# Fitting a minibinder to a CEPR2-like receptor

The target is a CEPR2-like receptor protein-tyrosine kinase from Telopea speciosissima, and the sequence used here may be a single domain of it.

Target sequence: MPATCAARVFQLTRELGHKSDGETIEWLLHPKSEFPCLGQNDFDEGEIPRSLGNLKHLTWLYLAGINLRGLIPQSIFGLKALETLDLSTNSLSGEIPTAISNLQRLNKIELFMNNFTGDIPPELAKLTLLREFDISKNQMSGEIPAEIGNLKNLVVFQLYENYFTGEPPSGFGDLQHLEAFSIYRNNLDGY

Starting binder, 64 residues: MKRYLLQMDILIADENFENEELVIIQEKVTEKNLFKTIDKYLKEIESLIVKEIKISPRELGEGE

Backbone model:
Amino acid sequence: MPATCAARVFQLTRELGHKSDGETIEWLLHPKSEFPCLGQNDFDEGEIPRSLGNLKHLTWLYLAGINLRGLIPQSIFGLKALETLDLSTNSLSGEIPTAISNLQRLNKIELFMNNFTGDIPPELAKLTLLREFDISKNQMSGEIPAEIGNLKNLVVFQLYENYFTGEPPSGFGDLQHLEAFSIYRNNLDGY
Amino acid sequence: MKRYLLQMDILIADENFENEELVIIQEKVTEKNLFKTIDKYLKEIESLIVKEIKISPRELGEGE
């Protein structure tokens, strides 16, 4: 096939406090002849692009079900405005870094159905706005940090189908907003 | 070789965060070029106020 890089751009205008709608950002409609059809890049294929860390205003990131692999790049943990991170249903690996606590606006973390390992860092409890955390169907291990009981806004906490050990933290009974809590198919005490 | 219809839904705000524009990019790509193409568009939008990104490849059947 010819090395022509053509994209179809469809634009919808959504009004936020203005009366204008239907406006179109022209740069998005212009197929740039300077776009490299073969693309030259210096990152591993199938990984989360490090350039995502340059989108410093990003509040919502959905990369679910696109067959990503490798680690979550450190640049993601500089996205200080991020409220929702959904990387579910991929082949991502490695551990959840303590740097997750840098993202103080996070209220929703979806990491289920990946190959994550290691333990939940206690620093997760520094995310005081966190409402939803799902890391089910991974290879996670270790004990559930007692500090999770300090996440008073937690509504969803899903850890099922991992290798977590020990006892569930005692503070879970005090989480008054908790609606969904699943820890089955682990190695937890409480037969 | 597998082929995909790449769709990227990108929510962009103006400087005042008063207007948002939803941009939908669709491009036919091969399995080999999928992530390069994603990275290309991410670099194009770096200078914009990007609020939301959703990336949704759909596998293409023969004849598409």

The site has three parts. One target strand, Arg8 to Arg14, pairs with the binder's second strand through backbone hydrogen bonds. Another, Trp60 to Tyr62, pairs with the binder's third strand. The binder's helix rests on a surface that includes target Trp27, Pro49, Leu52 and Asn54.

All structures and outcomes here are computed predictions, and none has been tested experimentally. Each round makes one or two substitutions in the current lead, the best design so far, and is judged against it.

## 1. Gln26Glu

The predicted effect of Gln26Glu on binding is favorable. This second-strand position keeps its backbone hydrogen bond with target Arg8 but stops packing against target Phe10. Nearby, binder Glu21 gains contact with target Gln11, while binder Val23 leaves target Leu28. A negative charge near the arginine plausibly helps, although no salt bridge appears in this model. Glu26 is carried forward.

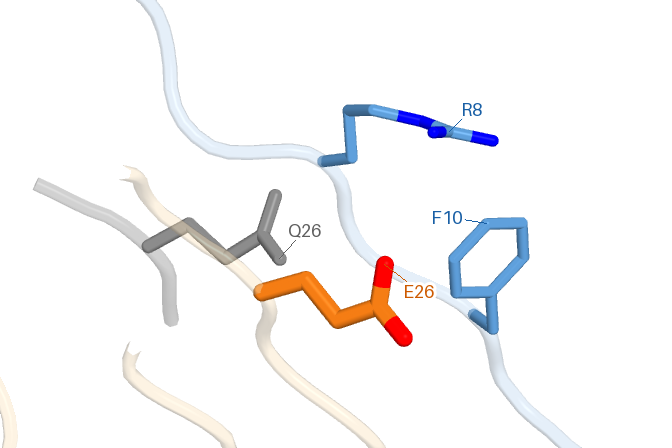
Gln26Glu beside target Arg8 and Phe10, with the old side chain in gray, the new one in orange and target residues in blue. In every panel, a dashed line is a polar contact in that particular model; some don't hold up in repeat predictions, and the text doesn't count them.

## 2. Leu22Glu and Ile24Thr

In this binder, Leu22Glu with Ile24Thr is predicted to leave binding about the same. The original second-strand residues pack against target Leu12 and Phe10 and bond to their backbones. Their polar replacements make no lasting contact, the binder shifts, and its Glu20 and Glu21 lose bonds to target Arg14 and Gln11. The contacts do not explain why this costs so little. The current lead stays.

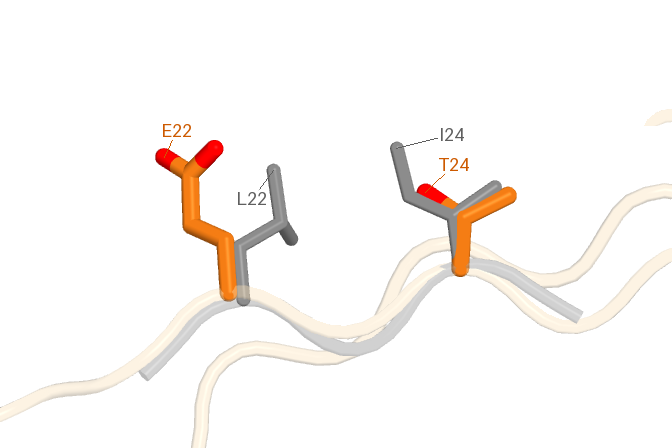
Leu22Glu and Ile24Thr, with the old binder laid onto the new pose.

## 3. Glu44Asp

The Glu44Asp variant shows reduced predicted binding. In the binder's helix, Glu44 only grazes target Leu28 and Pro31, whereas aspartate packs against target Trp27. Aspartate keeps the charge but is one carbon shorter and generally less comfortable in a helix, which may outweigh the new contact. Glu44 is retained.

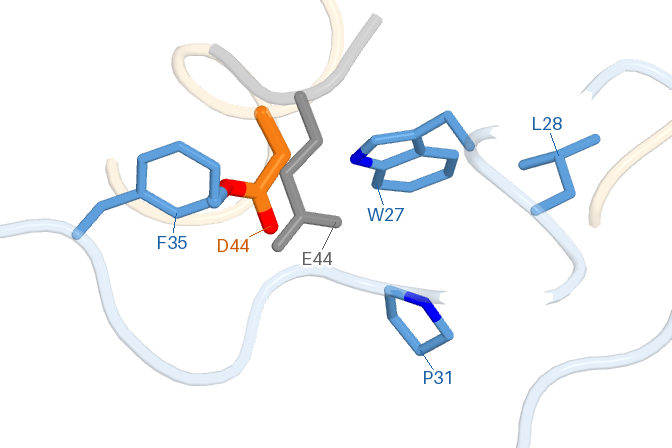
Glu44Asp with target Trp27, Leu28, Pro31 and Phe35.

## 4. Glu21Arg and Ile25Met

With Glu21Arg and Ile25Met, both in the second strand, modelled affinity decreases. Arginine reverses the charge and loses glutamate's hydrogen bond and packing with target Gln11. Methionine, like isoleucine, only brushes target Arg8 and Val9. Binder Glu20 also loses its backbone bond to target Arg14. Similar losses are tolerated in round 2, so the cause is unclear, and neither substitution can be blamed alone. Both are dropped.

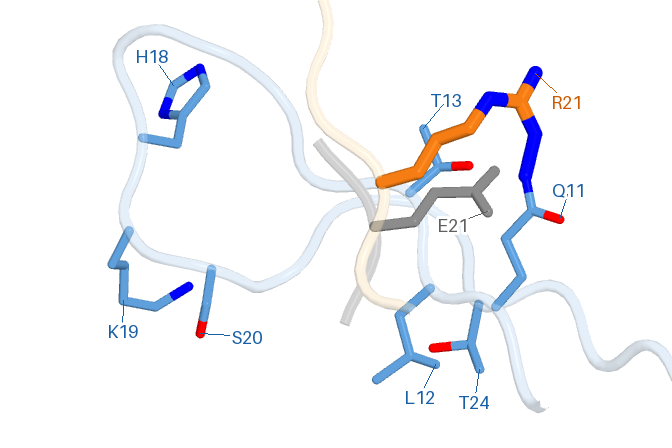
Glu21Arg among target residues including Gln11, Leu12 and Thr13.

## 5. Glu44Met and Ile53Trp

Glu44Met with Ile53Trp brings no clear departure from the current lead in predicted affinity. Methionine gives the helix a hydrophobic contact with target Leu28. On the third strand, tryptophan preserves the backbone pairing and contact with target Leu61, while exchanging target Leu58 for Leu52 and Leu55. The binder shifts, gaining helix contacts but losing bonds to target Gln11 and Arg14, so gains and losses may cancel. Neither substitution is kept.

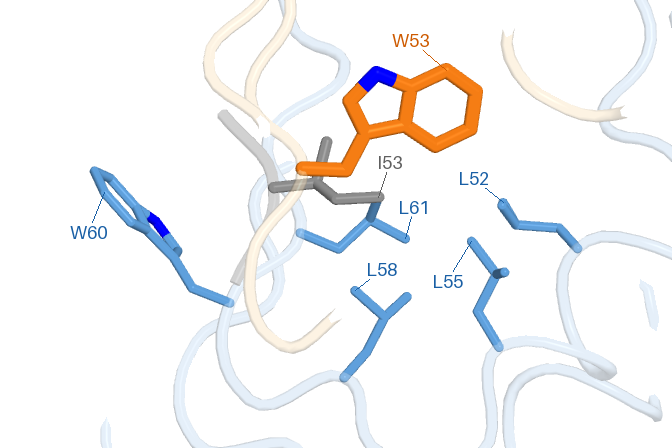
Ile53Trp with target Leu52, Leu55, Leu58, Trp60 and Leu61.

## 6. Thr37Ile and Lys40Glu

The computed effect of Thr37Ile with Lys40Glu on binding is favorable. Neither original helix residue makes a persistent contact. Now isoleucine packs against target Lys32, and glutamate lightly touches it. Lysine has a hydrocarbon stem and a positive tip, so both replacements could suit it, though their contributions cannot be separated. Binder Asp39 also bonds to target Ser51 and binder Ile45 meets target Leu55, while binder Glu21 releases target Gln11. Both substitutions join the current lead.

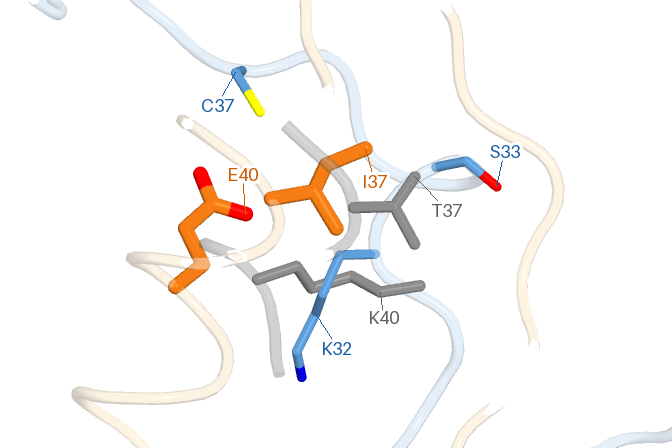
Thr37Ile and Lys40Glu with target Lys32, Ser33 and Cys37.

## 7. Lys51Arg

In this binder, Lys51Arg is not expected to alter binding appreciably. Either residue ties the third strand to target Thr59 and Trp60 through its backbone, which probably explains why exchanging positive side chains matters little. Elsewhere, binder Glu44 gains target Trp27 as binder Leu22 loses target Leu12. Lys51 stays.

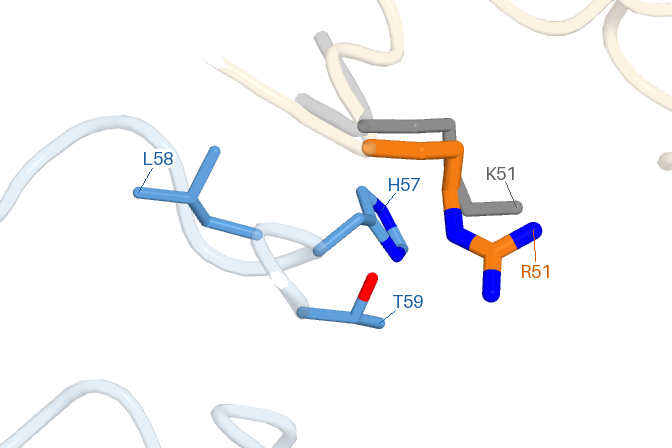
Lys51Arg with target His57, Leu58 and Thr59.

## 8. Ile53Tyr

The Ile53Tyr variant shows greatly reduced predicted binding. Binder Ile53 sits among target Leu55, Leu58 and Leu61, with its backbone bonded to target Trp60 and Tyr62. The variant cannot be placed reliably, so its contacts are unknown. Size alone is a poor explanation, since tryptophan is tolerated alongside Glu44Met in round 5. Burying tyrosine's hydroxyl among leucines may be the difficulty. Ile53 remains.

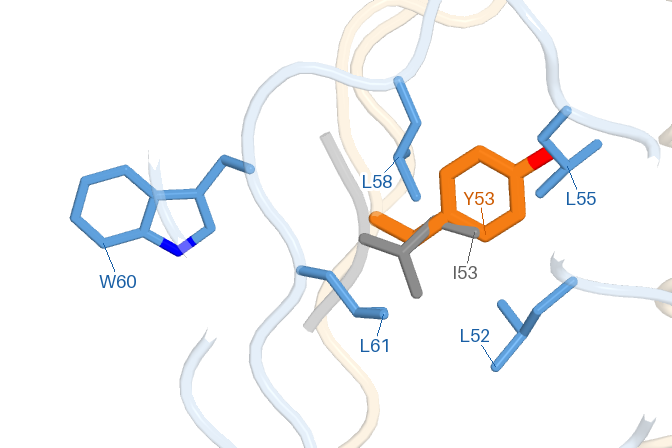
Ile53Tyr laid onto the earlier design's pose, with target Leu52, Leu55, Leu58, Trp60 and Leu61.

## 9. Ile25Ala

The Ile25Ala variant's modelled affinity falls sharply. Binder Ile25 only skims target Leu29, and alanine makes no stable contact. The pose moves, and binder Ile45 loses target Leu55. So little direct contact hardly accounts for the result. Branched isoleucine favors strands more than alanine does, so it may support the binder's own structure. Ile25 is retained.

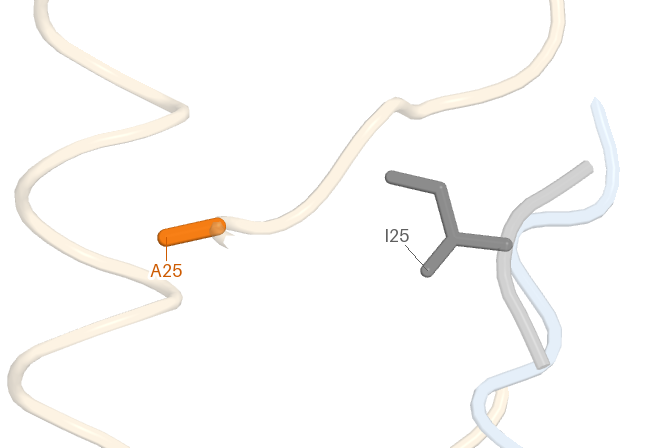
Ile25Ala, with the old binder laid onto the new pose.

## 10. Asn19Gln and Lys32Ser

Asn19Gln with Lys32Ser leaves predicted affinity roughly level with the current lead. Both lie in binder loops. Glutamine loses asparagine's packing against target Lys19, and serine trades faint contacts with target Gln40 and Asn41 for one with target Glu45. Binder Leu22 also stops packing against target Leu12. These loop contacts appear to contribute little, and the pair is set aside.

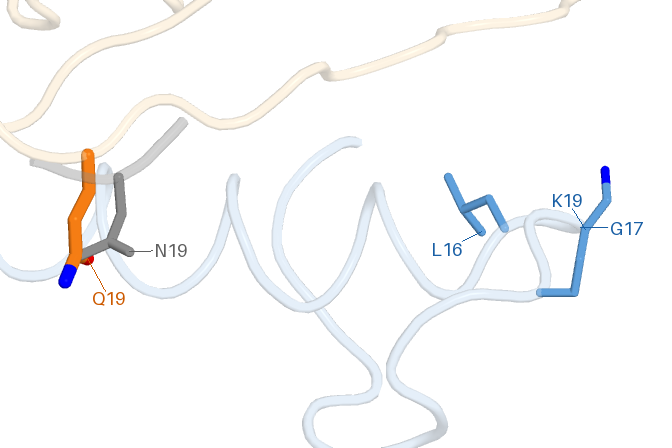
Asn19Gln with target Leu16, Gly17 and Lys19.

## 11. Glu27Lys

The predicted effect of Glu27Lys on binding is unfavorable. From the second strand, Glu27 packs against target Pro31, Lys32 and Ser33 and hydrogen-bonds to the last two. Lysine only grazes target Glu26 and Glu34 in a shifted pose. A carboxylate can accept hydrogen bonds from this loop and complement its lysine, whereas a positive side chain does neither, which likely explains the decline. Glu27 stays.

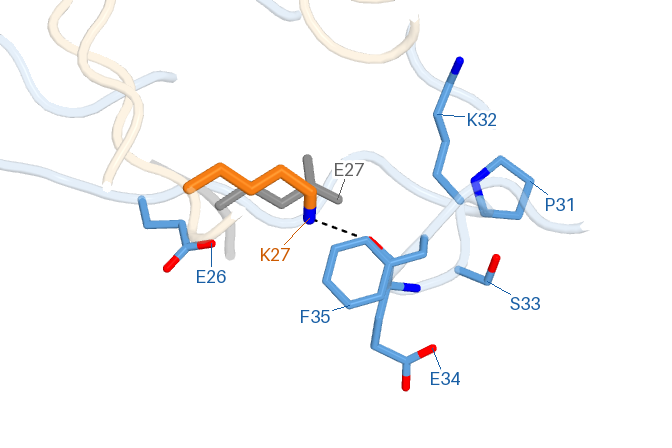
Glu27Lys with target Glu26 and the target loop from Pro31 to Phe35.

## 12. Leu22Phe

In this binder, Leu22Phe makes little difference to computed binding. Phenylalanine packs against target Leu12 as leucine does, and adds a backbone bond to it. Binder Glu21 also bonds to target Gln11, and binder Glu44 meets target Trp27. The additions bring no clear benefit, consistent with the tolerance at this position in round 2. Leu22 remains.

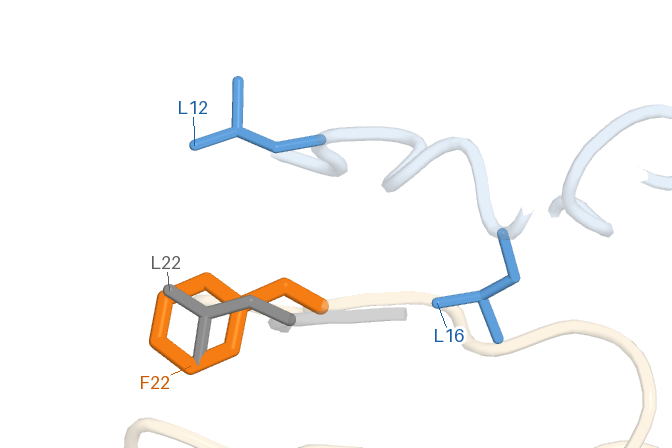
Leu22Phe with target Leu12 and Leu16.

## 13. Glu26Leu

The Glu26Leu variant shows much weaker predicted binding. In the current lead, binder Glu26 forms a salt bridge with target Arg8. Leucine cannot, and merely brushes target Leu29. The binder shifts, and new bonds from its Glu31 to target Asn67 and Arg69 do not compensate. With glutamate outperforming both glutamine and leucine, negative charge seems to be what counts here. Glu26 is kept.

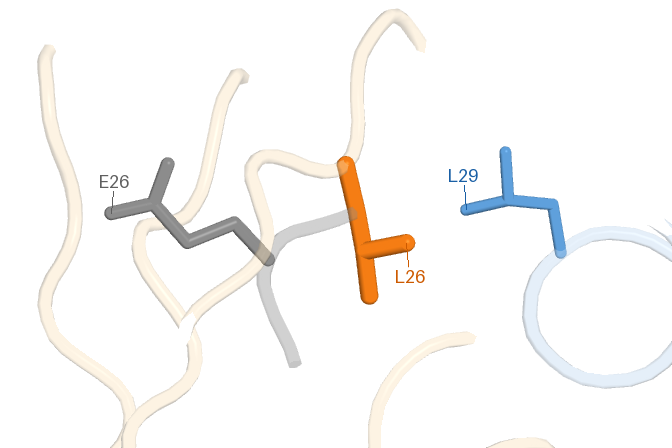
Glu26Leu with target Leu29, the old binder laid onto the new pose.

## 14. Pro57Leu

The Pro57Leu variant's predicted affinity increases greatly. Both residues pack against target Ile66 from the third strand. With leucine, binder Ile55 also reaches that isoleucine, binder Tyr4 bonds to target Asn67, and binder Glu40 meets target Phe35, although binder Ile53 loses target Leu55. Proline constrains the backbone and lacks an amide hydrogen, so leucine may let the strand settle while offering more hydrophobic surface. Leu57 is carried forward.

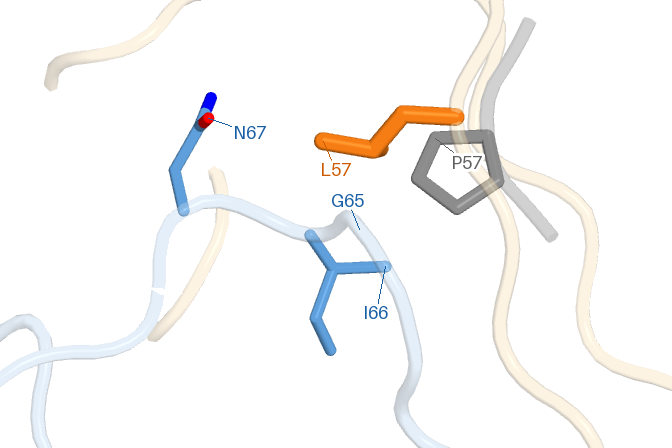
Pro57Leu with target Gly65, Ile66 and Asn67.

## 15. Asn19Thr

Asn19Thr brings a decline from the current lead in modelled affinity. The loop asparagine lightly touches target Leu16 and His18, whereas threonine packs against target Gln11 and bonds to target Thr13. The shifted binder gains backbone bonds to target Arg14 and Leu16 but loses packing at target His57, Phe35 and Lys32. Local gains may come at the expense of the wider fit. Asn19 stays.

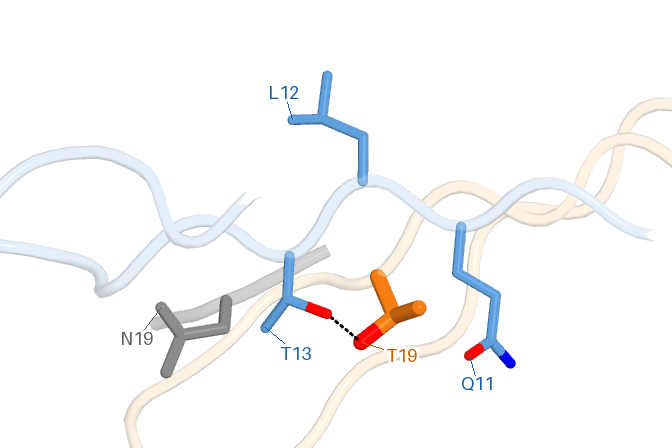
Asn19Thr with target Gln11, Leu12 and Thr13, the old binder laid onto the new pose.

## 16. Leu42Ala

The expected effect of Leu42Ala on binding is roughly neutral. The helix leucine rests against target Pro49 and Leu52, and alanine against target Ser51 and Leu52. As the pose adjusts, binder Ile38 takes over the proline contact, though binder Glu46 loses its bond to target Asn54. Repacking by neighbors may make up for the smaller side chain. The current lead is unchanged.

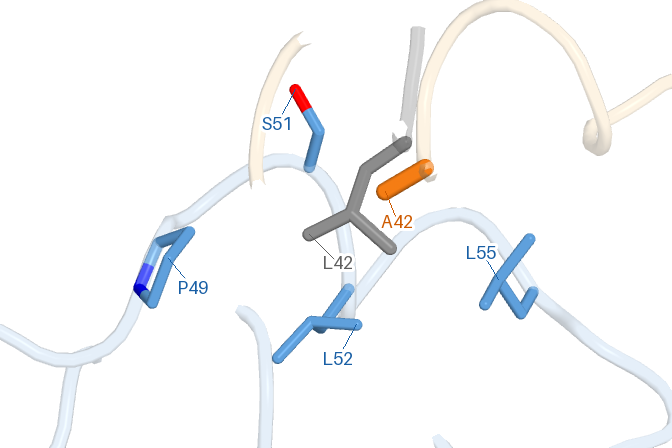
Leu42Ala with target Pro49, Ser51, Leu52 and Leu55.

## 17. Glu52Leu

In this binder, Glu52Leu is predicted to reduce binding severely. Glutamate lies against target Trp60 in the middle of the third-strand pairing. Leucine instead packs against target Leu55 and bonds to the backbone of target Leu58, with the binder in a different pose. A hydrophobic residue here may favor a poorer alignment of the strands. Glu52 is retained.

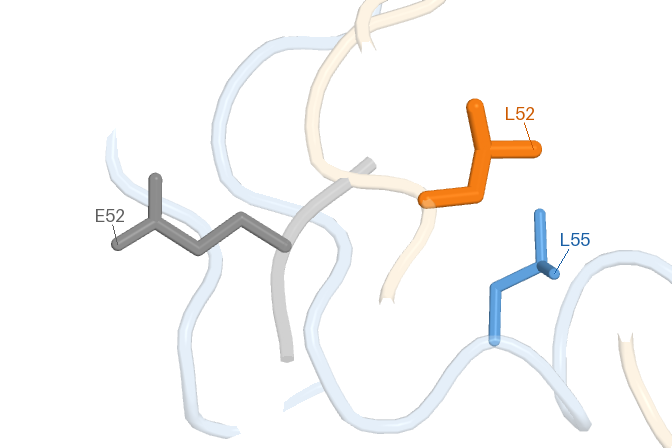
Glu52Leu with target Leu55, the old binder laid onto the new pose.

## 18. Leu22Phe and Glu27Asp

The variant carrying Leu22Phe and Glu27Asp shows far weaker computed binding. In a shifted pose, phenylalanine loses leucine's packing and backbone bond with target Leu12, only grazing target Ile25. Aspartate loses glutamate's contacts with target Ala7, Lys32 and Ser33. Because Leu22Phe alone is neutral in round 12, aspartate's shorter reach is the likelier cause, though that comparison uses an earlier lead. Both are dropped.

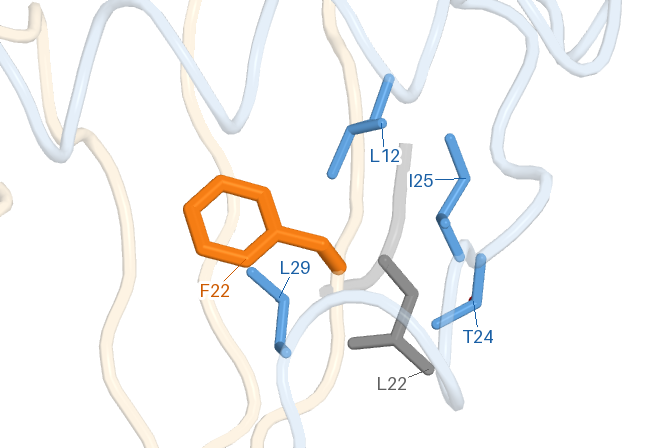
Leu22Phe with target Leu12, Thr24, Ile25 and Leu29.

## What this target wants from a binder

The best design is the lead from round 14, which combines Gln26Glu, Thr37Ile, Lys40Glu and Pro57Leu. It is predicted to bind far better than the starting design, with a confidently modelled interface.

Final sequence: MKRYLLQMDILIADENFENEELVIIEEKVTEKNLFKIIDEYLKEIESLIVKEIKISLRELGEGE

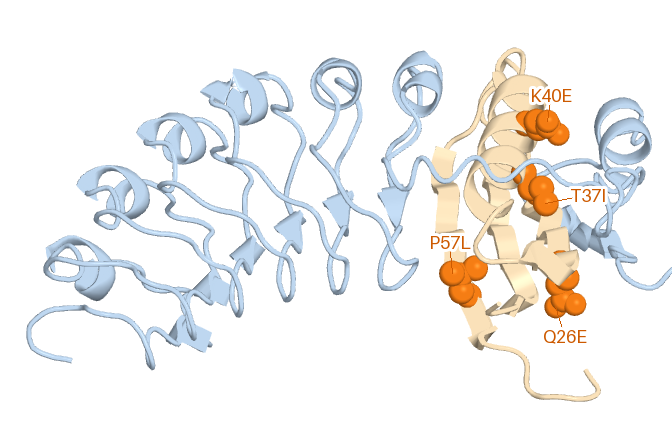
The final complex, with the target in pale blue, the binder in pale orange and side chains that differ from the start as orange spheres.

The predictions favor a third strand paired with target Trp60 and Tyr62, presenting aliphatic side chains at binder positions 53, 55 and 57 to target Leu58, Leu61, Leu63 and Ile66. Leucine is strongly preferred to proline at 57. Tyrosine at 53 and leucine in place of Glu52 are best avoided, while 51 accepts lysine or arginine.

On the binder's second strand, the models favor glutamate at 26 near target Arg8 and at 27 against target Lys32 and Ser33. They disfavor leucine at 26, and lysine or probably aspartate at 27. Binder Ile25 is worth preserving despite its modest contacts, whereas positions 22 and 24 appear more forgiving. In the preceding loop, asparagine is preferred to threonine at 19.

In the binder's helix, the predictions favor Ile37 and Glu40 as a pair near target Lys32 and Phe35, and glutamate over aspartate at 44, while 42 tolerates alanine. Across the site, extra contacts alone do not ensure better predicted binding: the favored substitutions all leave the binder's overall pose in place.